Biochemist: The site on this cytochrome c domain-containing protein mixes acidic side chains with hydrophobic ones, across strands and loops. How does a helical minibinder cover the greasy parts without leaving the charges stranded?

The target is: MLLPLAHEKTELIEVVRITDPMRHLSAEDLVGDDVAIWEPTQANQVLTLIKDLPGSELHRCFIPGWGIRAHSATDLLFQVAFCSRCHGARLRGPSVPAAQMGIHSFDPDSPPARELLERFRGSQSG

The 90-residue starting binder is: NVKKLAKRLIELLEKLLEIGEKIGATKYVEQFVERIEERYERLMEELEEEAEEGVSEEEKEEFLEKFFKRQIRLVEKMLKLFERHLEKNQ

Modelled complex:
């Protein structure tokens, strides 16, 4: 999945378990529970996993369960909401070029997607 | 114990705003605070609905403590990033 160039400035990732996916459709921000914060080492590993996500065929739904907000030291850069069921990831944010905004396909059964899901689930414990 | 956590969160947010002003991130901090307030309001609405289903006062307090502890950790990490940014600009 192609990330905006600004992702290279990421210093911190907030992890959100999305609890109201319908608000995400109309809202400018992820709506859910903040479950973890990933510092630069983990953040860079997760960004690599996201970049390695292979494309897939989009389904006509979007009911995301997990999301991230990526921050520099001083700014929100972008956010991604992931719907494994719908094979879609929605990219938004002030640092995202208009051509890159929207829902991108990914294969939820691929190795990088399985690892990403494991990291999301692991974040709930602490 | 919830009141103590809430007081600590407010103190940390005040510090974050102070440093944010020094590094030109005031608008970012204001939006960040607004998101915390929205999450709190949403939690309070959910807890009111669950009270009608028989959720105990102890269970409500546990949810609130978890909420404030998570926000405190988020703000503490943001403070570390802001402090590093301030030092780098010297």
């Amino acid at each position: 999945m192609l990330l905006p160039l600004a992702h290279e400035k990421t210093e911190l990732i907030e992890v959100v378990r999305i609890t109201d996916p319908m608000r995400h459709l109309s809202a400018e921000d992820l709506v859910g529970d903040d479950v973890a914060i990933w510092e630069p080492t983990q953040a860079n590993q997760v960004l690599t996993l996201i970049k390695d996500l292979p494309g897939s065929e989009l389904h006509r739904c979007f009911i995301p369960g997990w999301g991230i907000r990526a921050h520099s030291a001083t700014d929100l850069l972008f956010q991604v909401a992931f719907c494994s069921r719908c094979h879609g990831a929605r990219l938004r944010g002030p640092s995202v070029p208009a051509a890159q905004m929207g829902i991108h396909s990914f294969d939820p059964d691929s190795p990088p997607a399985r690892e990403l899901l494991e990291r999301f689930r692991g974040s709930q414990s602490g | 114990n919830v009141k103590k956590l809430a007081k600590r969160l407010i103190e940390l947010l005040e510090k974050l705003l102070e440093i944010g002003e020094k590094i030109g991130a005031t608008k970012y901090v204001e939006q960040f605070v607004e998101r915390i307030e929205e999450r709190y309001e949403r939690l309070m609405e959910e807890l009111e609905e669950e009270a009608e289903e028989g959720v105990s006062e102890e269970e409500k307090e546990e949810f609130l403590e978890k909420f404030f502890k998570r926000q405190i950790r988020l703000v503490e990490k943001m403070l570390k990033l802001f402090e590093r940014h301030l030092e780098k600009n010297q």

Structural biologist: It approaches mainly with helices 2 and 3, facing target strand residues such as L12, E14 and I37, and the stretch from H71 to L76. All structures here are computed, and the effect of each substitution is inferred from those predictions, not measured.

Biochemist: Trial 1 is Y28R/F32A/K77R/M78Y. Binder Y28 hydrogen-bonds to target H71 and lies against T74, D75 and L76. Binder K77 touches target I37 and forms a salt bridge with E39, binder M78 grazes target L12, and binder F32 has no consistent contact.

Structural biologist: The variant underperforms the starting design in silico. It has no reliable placement on the target, and the loss cannot be assigned to any one substitution.

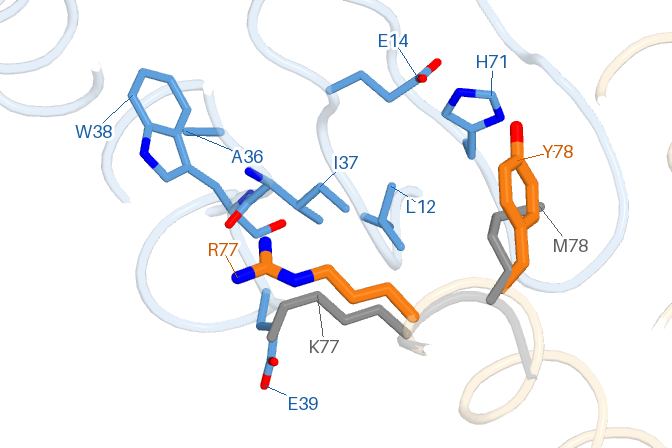
K77R and M78Y overlaid on the earlier pose near target L12, I37, E39 and H71, with old side chains gray, new ones orange and target residues blue. Only one of the repeated predictions is pictured each time, with dashes for its possible hydrogen bonds; the text follows the consensus of the predictions, so the two can differ.

Biochemist: Trial 2 is K77H alone, replacing the lysine that reaches target I37 and E39.

Structural biologist: Predicted binding is weaker, and the pose is uncertain. Histidine is shorter and mostly neutral, so it may give up the salt bridge without offering a good greasy surface in return.

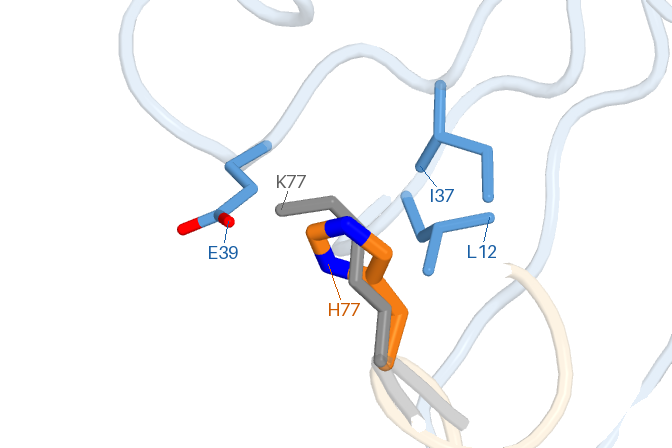
K77H beside target L12, I37 and E39.

Biochemist: Trial 3 is F32M/R70Y. Binder F32 makes no lasting contact, and R70, on helix 3, only brushes target D34 and V35.

Structural biologist: Computed binding goes up, and this becomes the current lead. Binder Y70 hydrogen-bonds to target E14 and rests on D34 and I37, while binder M32 stays out of contact. Elsewhere, binder K77 gains target L12, and binder R35 loosens from target D29. A ring with a polar tip plausibly suits this mixed surface, though the methionine could contribute indirectly.

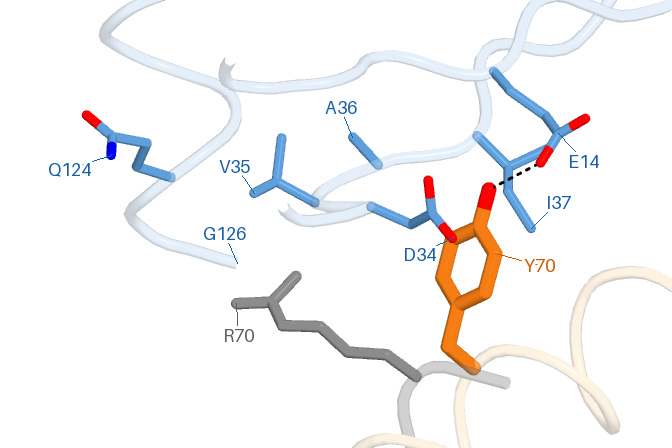
R70Y among target E14, D34, V35, A36 and I37.

Biochemist: Trial 4 is Y28F/R35E/Y70K/R73Y. Binder Y28 and Y70 hydrogen-bond to target H71 and E14, respectively. Binder R35 skims target D29 and L76, and binder R73 leans on target I37.

Structural biologist: This is predicted to be very damaging, and no dependable pose emerges. Losing the tyrosine hydroxyls or putting a glutamate near target D29 could hurt, but the effects are entangled.

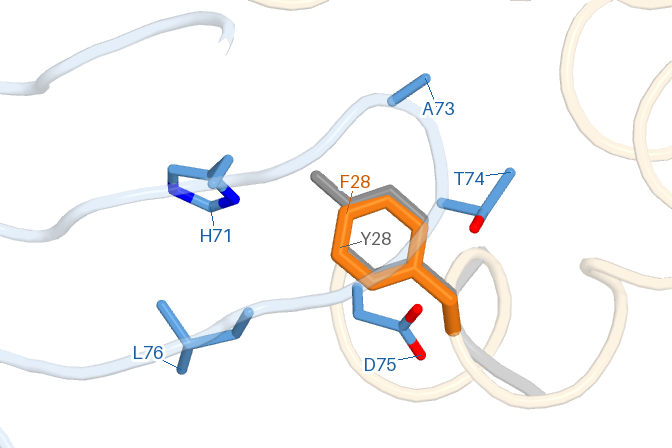
Y28F overlaid on the earlier pose, near target H71, T74, D75 and L76.

Biochemist: Trial 5 is Y28F by itself, keeping the ring that lies along target T74 to L76 but removing the hydroxyl.

Structural biologist: Computed binding drops sharply against the current lead, and the binder has no settled position. Only an oxygen is removed, so the hydrogen bond to target H71 is probably an important anchor. This substitution could also suffice to explain trial 4.

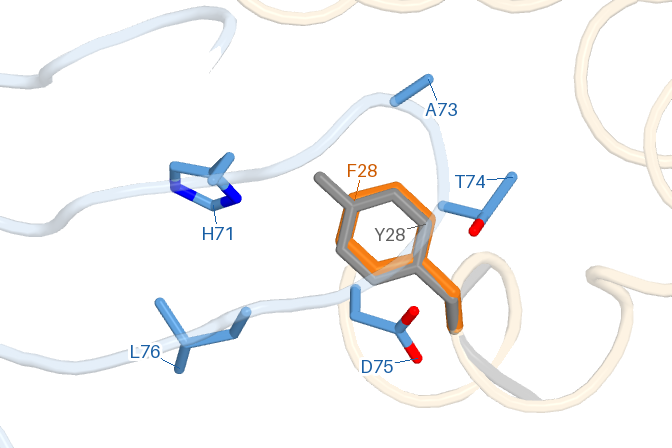
Y28F superposed on the earlier pose, with target H71, A73, T74, D75 and L76.

Biochemist: Trial 6 is A25T/Y70I. Binder A25 touches target T74, while binder Y70 bonds to target E14 and covers D34 and I37.

Structural biologist: The pair underperforms the current lead in silico. Binder T25 still touches target T74. Binder I70 meets target D34, V35 and A36, but loses I37 and the bond to E14, and binder E46 now sits near the like charge of target D33. The missing hydrogen bond is a likely cost, although the threonine is not cleared.

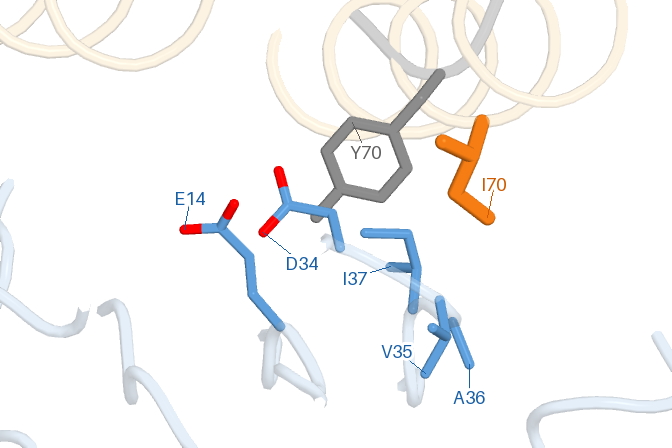
Y70I with target E14, D34, V35, A36 and I37.

Biochemist: Trial 7 is R35Y/R39N/Y70K/H85F. Binder R39 forms salt bridges with target D29 and D34, close to the positive R69. Binder Y70 holds target E14, binder R35 brushes target D29 and L76, and binder H85 just reaches target A73.

Structural biologist: Predicted binding is much weaker, with no trustworthy pose. Removing arginines from an acidic patch may be costly, but so may losing the tyrosine.

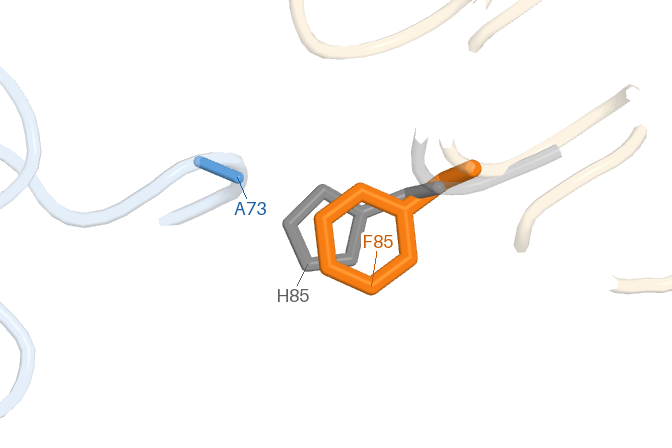
H85F overlaid on the earlier pose, next to target A73.

Biochemist: Trial 8 is Y28F/L81I. Binder Y28 bonds to target H71, and binder L81 nestles against target E11, L12 and A73.

Structural biologist: Computed binding goes far down, and the placement is unreliable. Y28F does that alone, so we learn little about the isoleucine.

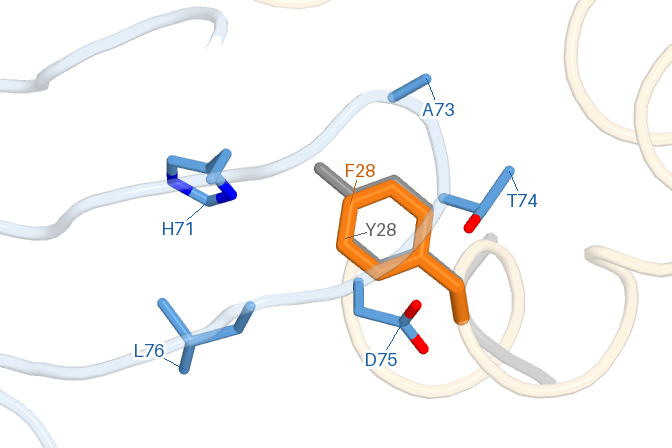
Y28F beside target H71, A73, T74, D75 and L76.

Biochemist: Trial 9 is K77L. In the current lead, this lysine lies on target L12 and I37 and pairs with E39.

Structural biologist: It outperforms by a wide margin in silico and becomes the current lead. Binder L77 touches the same target residues, and binder R73 takes over the salt bridge to target E39. The position seems to favor an aliphatic group against target L12 and I37, which the polar histidine of trial 2 would not supply. The charge can apparently come from a helical turn away.

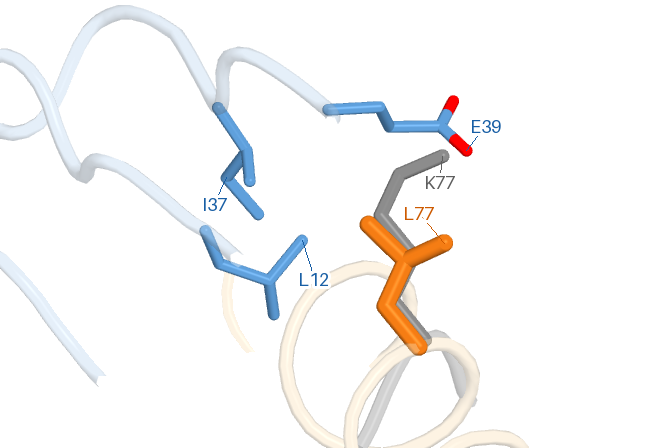
K77L against target L12, I37 and E39.

Biochemist: Trial 10 is Y28L/M78A. Binder Y28 has its bond to target H71, and binder M78 now rests on target L12 and A73.

Structural biologist: These are predicted to be severely damaging, leaving no credible pose. Leucine, like phenylalanine, cannot make that hydrogen bond, and alanine may also leave a gap at binder position 78.

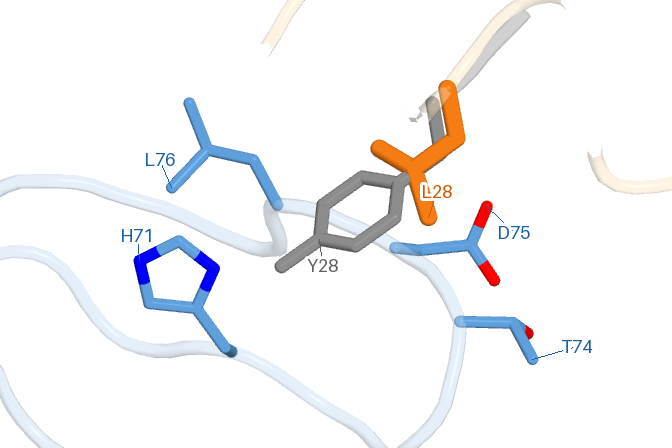
Y28L overlaid on the earlier pose, near target H71, T74, D75 and L76.

Biochemist: Trial 11 is V2A/K3R/E21A/L81I. The first three sit on binder helix 1 without persistent target contacts, while L81 touches target E11, L12 and A73.

Structural biologist: The set is predicted to be advantageous and is carried forward as the current lead. Binder I81 keeps the same neighbors. Binder H85 gains a hydrogen bond to target E11 and contact with A73. Target T74 slips away from binder F82 and H85, as does target L76 from binder Y28. The branched isoleucine may reseat helix 3, but the helix 1 substitutions could share the credit.

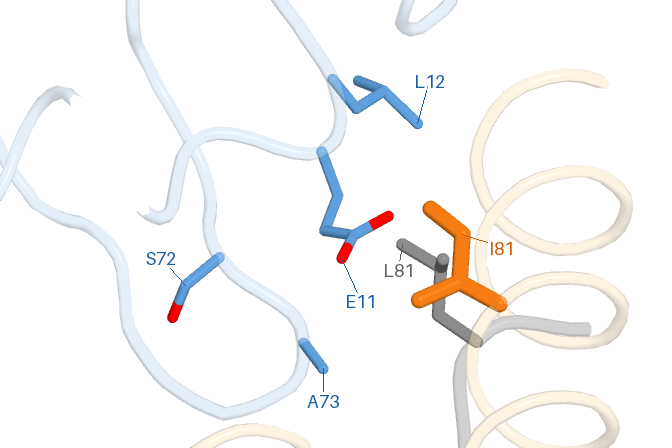
L81I with target E11, L12, S72 and A73.

Biochemist: Trial 12 is L74Y. This binder leucine sits over target L12, E14 and I37.

Structural biologist: It is predicted to be tolerated, with no clear gain, so the current lead stays. Tyrosine keeps those contacts and also reaches target H71. There appears to be room for a ring, but touching more does not guarantee stronger predicted binding.

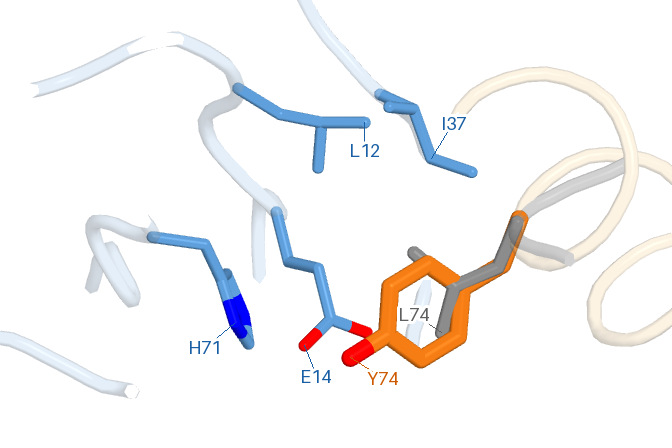
L74Y among target L12, E14, I37 and H71.

Biochemist: Trial 13 is Y28D/R39D/Y70K/F82I. Binder Y28 bonds to target H71, and binder R39 now pairs with target E14 and D34. Binder Y70 spans target E14, D34, A36 and I37, while binder F82 grazes target A73.

Structural biologist: The variant underperforms heavily in silico. Binder D28 loses target H71 and sits near D75, and binder D39 exchanges its salt bridges for proximity to target D29. Binder K70 pairs with target E14 and D34, but approaches R69 and gives up A36 and I37. Binder I82 makes only glancing contact, and binder R84 loses its salt bridge to target E11. Acid facing acid is a likely penalty, though none of these substitutions is isolated.

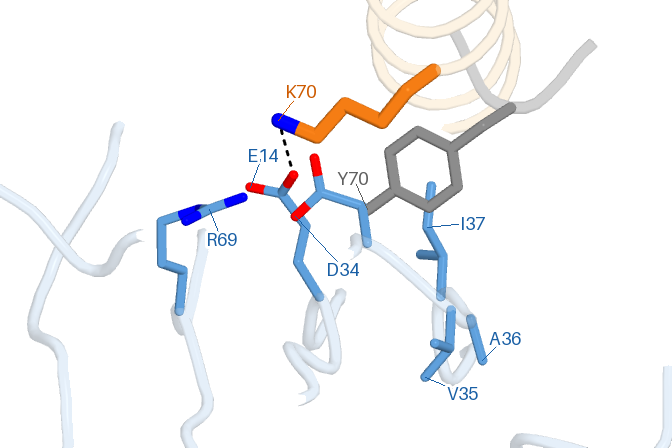
Y70K near target E14, D34, A36, I37 and R69.

Biochemist: Trial 14 is E50G, at a helix 2 glutamate of the binder with no regular target contact.

Structural biologist: Computed binding is essentially unchanged, and the current lead stands. Glycine makes no contact either, and binder Y70 loses touch with target A36 at no evident cost. Glycine generally destabilizes helices, but no penalty shows here.

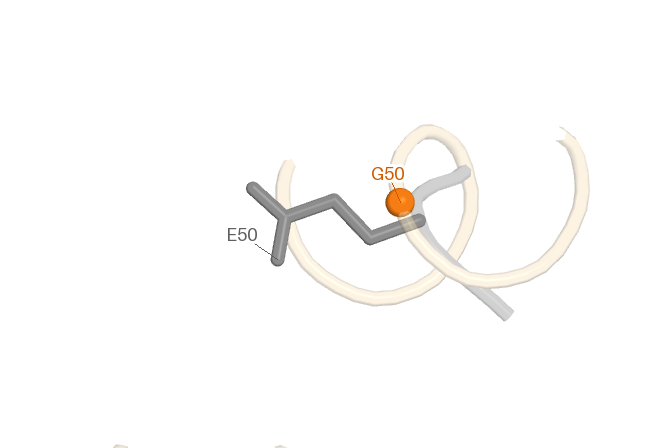
E50G, with no target residue close enough to draw.

Biochemist: Trial 15 is L13F/M78Q. Binder L13, on helix 1, does not engage the target, while binder M78 lies against target A73.

Structural biologist: Predicted binding is weaker. Binder Q78 hydrogen-bonds to the backbone of target A73, binder F13 stays out of contact, and binder Y28 no longer packs against target H71. The new bond may not repay the burial of a polar amide, or the larger phenylalanine may disturb the helix bundle.

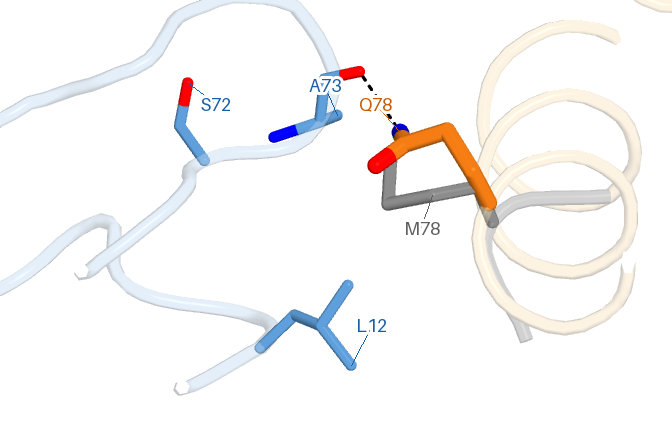
M78Q beside target L12, S72 and A73.

Biochemist: Trial 16 is K60V, at a helix 3 lysine of the binder that makes no sustained target contact.

Structural biologist: The substitution is neutral in silico and is not kept. Valine also stays clear of the target, which probably explains the indifference.

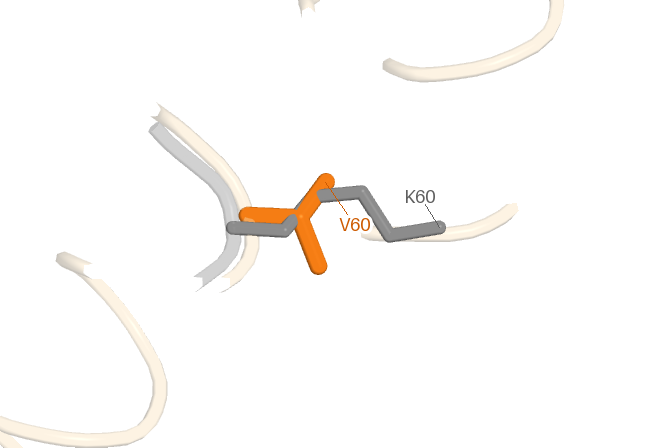
K60V, with no target residue near enough to show.

Biochemist: Trial 17 is R35N/R39Y. Binder R35 rests on target L76, and binder R39 forms salt bridges with target E14 and D34, near R69.

Structural biologist: Computed binding falls steeply, and the pose becomes uncertain. With binder Y28 and Y70 intact, this points to the arginines, probably for their charge near the target's acids. It does not say which matters more.

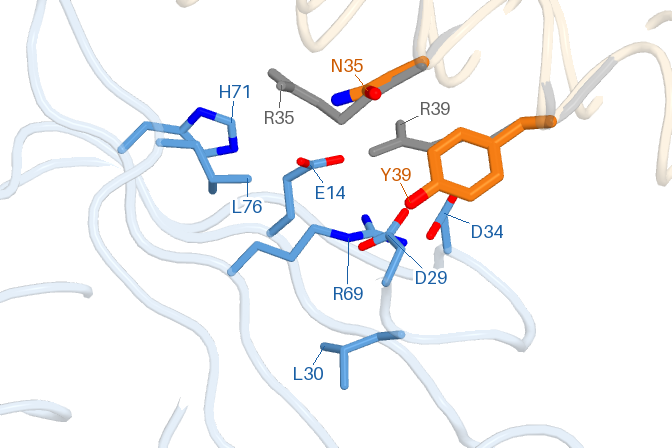
R35N and R39Y overlaid on the earlier pose, near target E14, D29, D34, R69 and L76.

Biochemist: Which design comes out best overall?

Structural biologist: The one from trial 11, carrying V2A/K3R/E21A/F32M/R70Y/K77L/L81I. Its predicted binding is far stronger than the starting design's, and its interface is modelled with confidence.

Its sequence is: NARKLAKRLIELLEKLLEIGAKIGATKYVEQMVERIEERYERLMEELEEEAEEGVSEEEKEEFLEKFFKYQIRLVELMLKIFERHLEKNQ

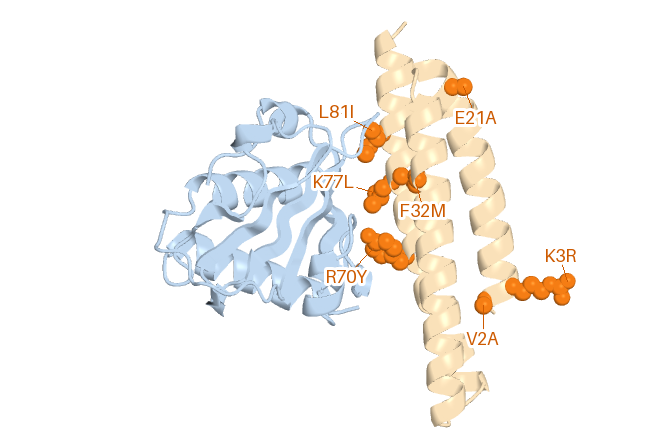
The final complex, with the target pale blue, the binder pale orange and side chains that differ from the start as orange spheres.

Biochemist: So what does this target want from a binder?

Structural biologist: The predictions favor a hydrophobic center with polar anchors around it. The clearest evidence is for tyrosine at binder position 28, bonded to target H71, and leucine at binder position 77, against target L12 and I37. Binder L74, M78 and I81 extend that nonpolar surface toward target A73, and position 74 also accepts tyrosine.

Support for the rest comes from grouped substitutions or from contacts alone. It favors tyrosine at binder position 70, reaching target E14 and I37, and keeping binder R35 and R39 by the acidic patch. Binder R73 pairs with target E39, and binder R84 and H85 engage target E11.

The predictions argue against removing the hydroxyl at binder position 28 or placing histidine at 77. More tentatively, they disfavor shrinking binder M78 or making it polar, and facing the target's carboxylates with more acids.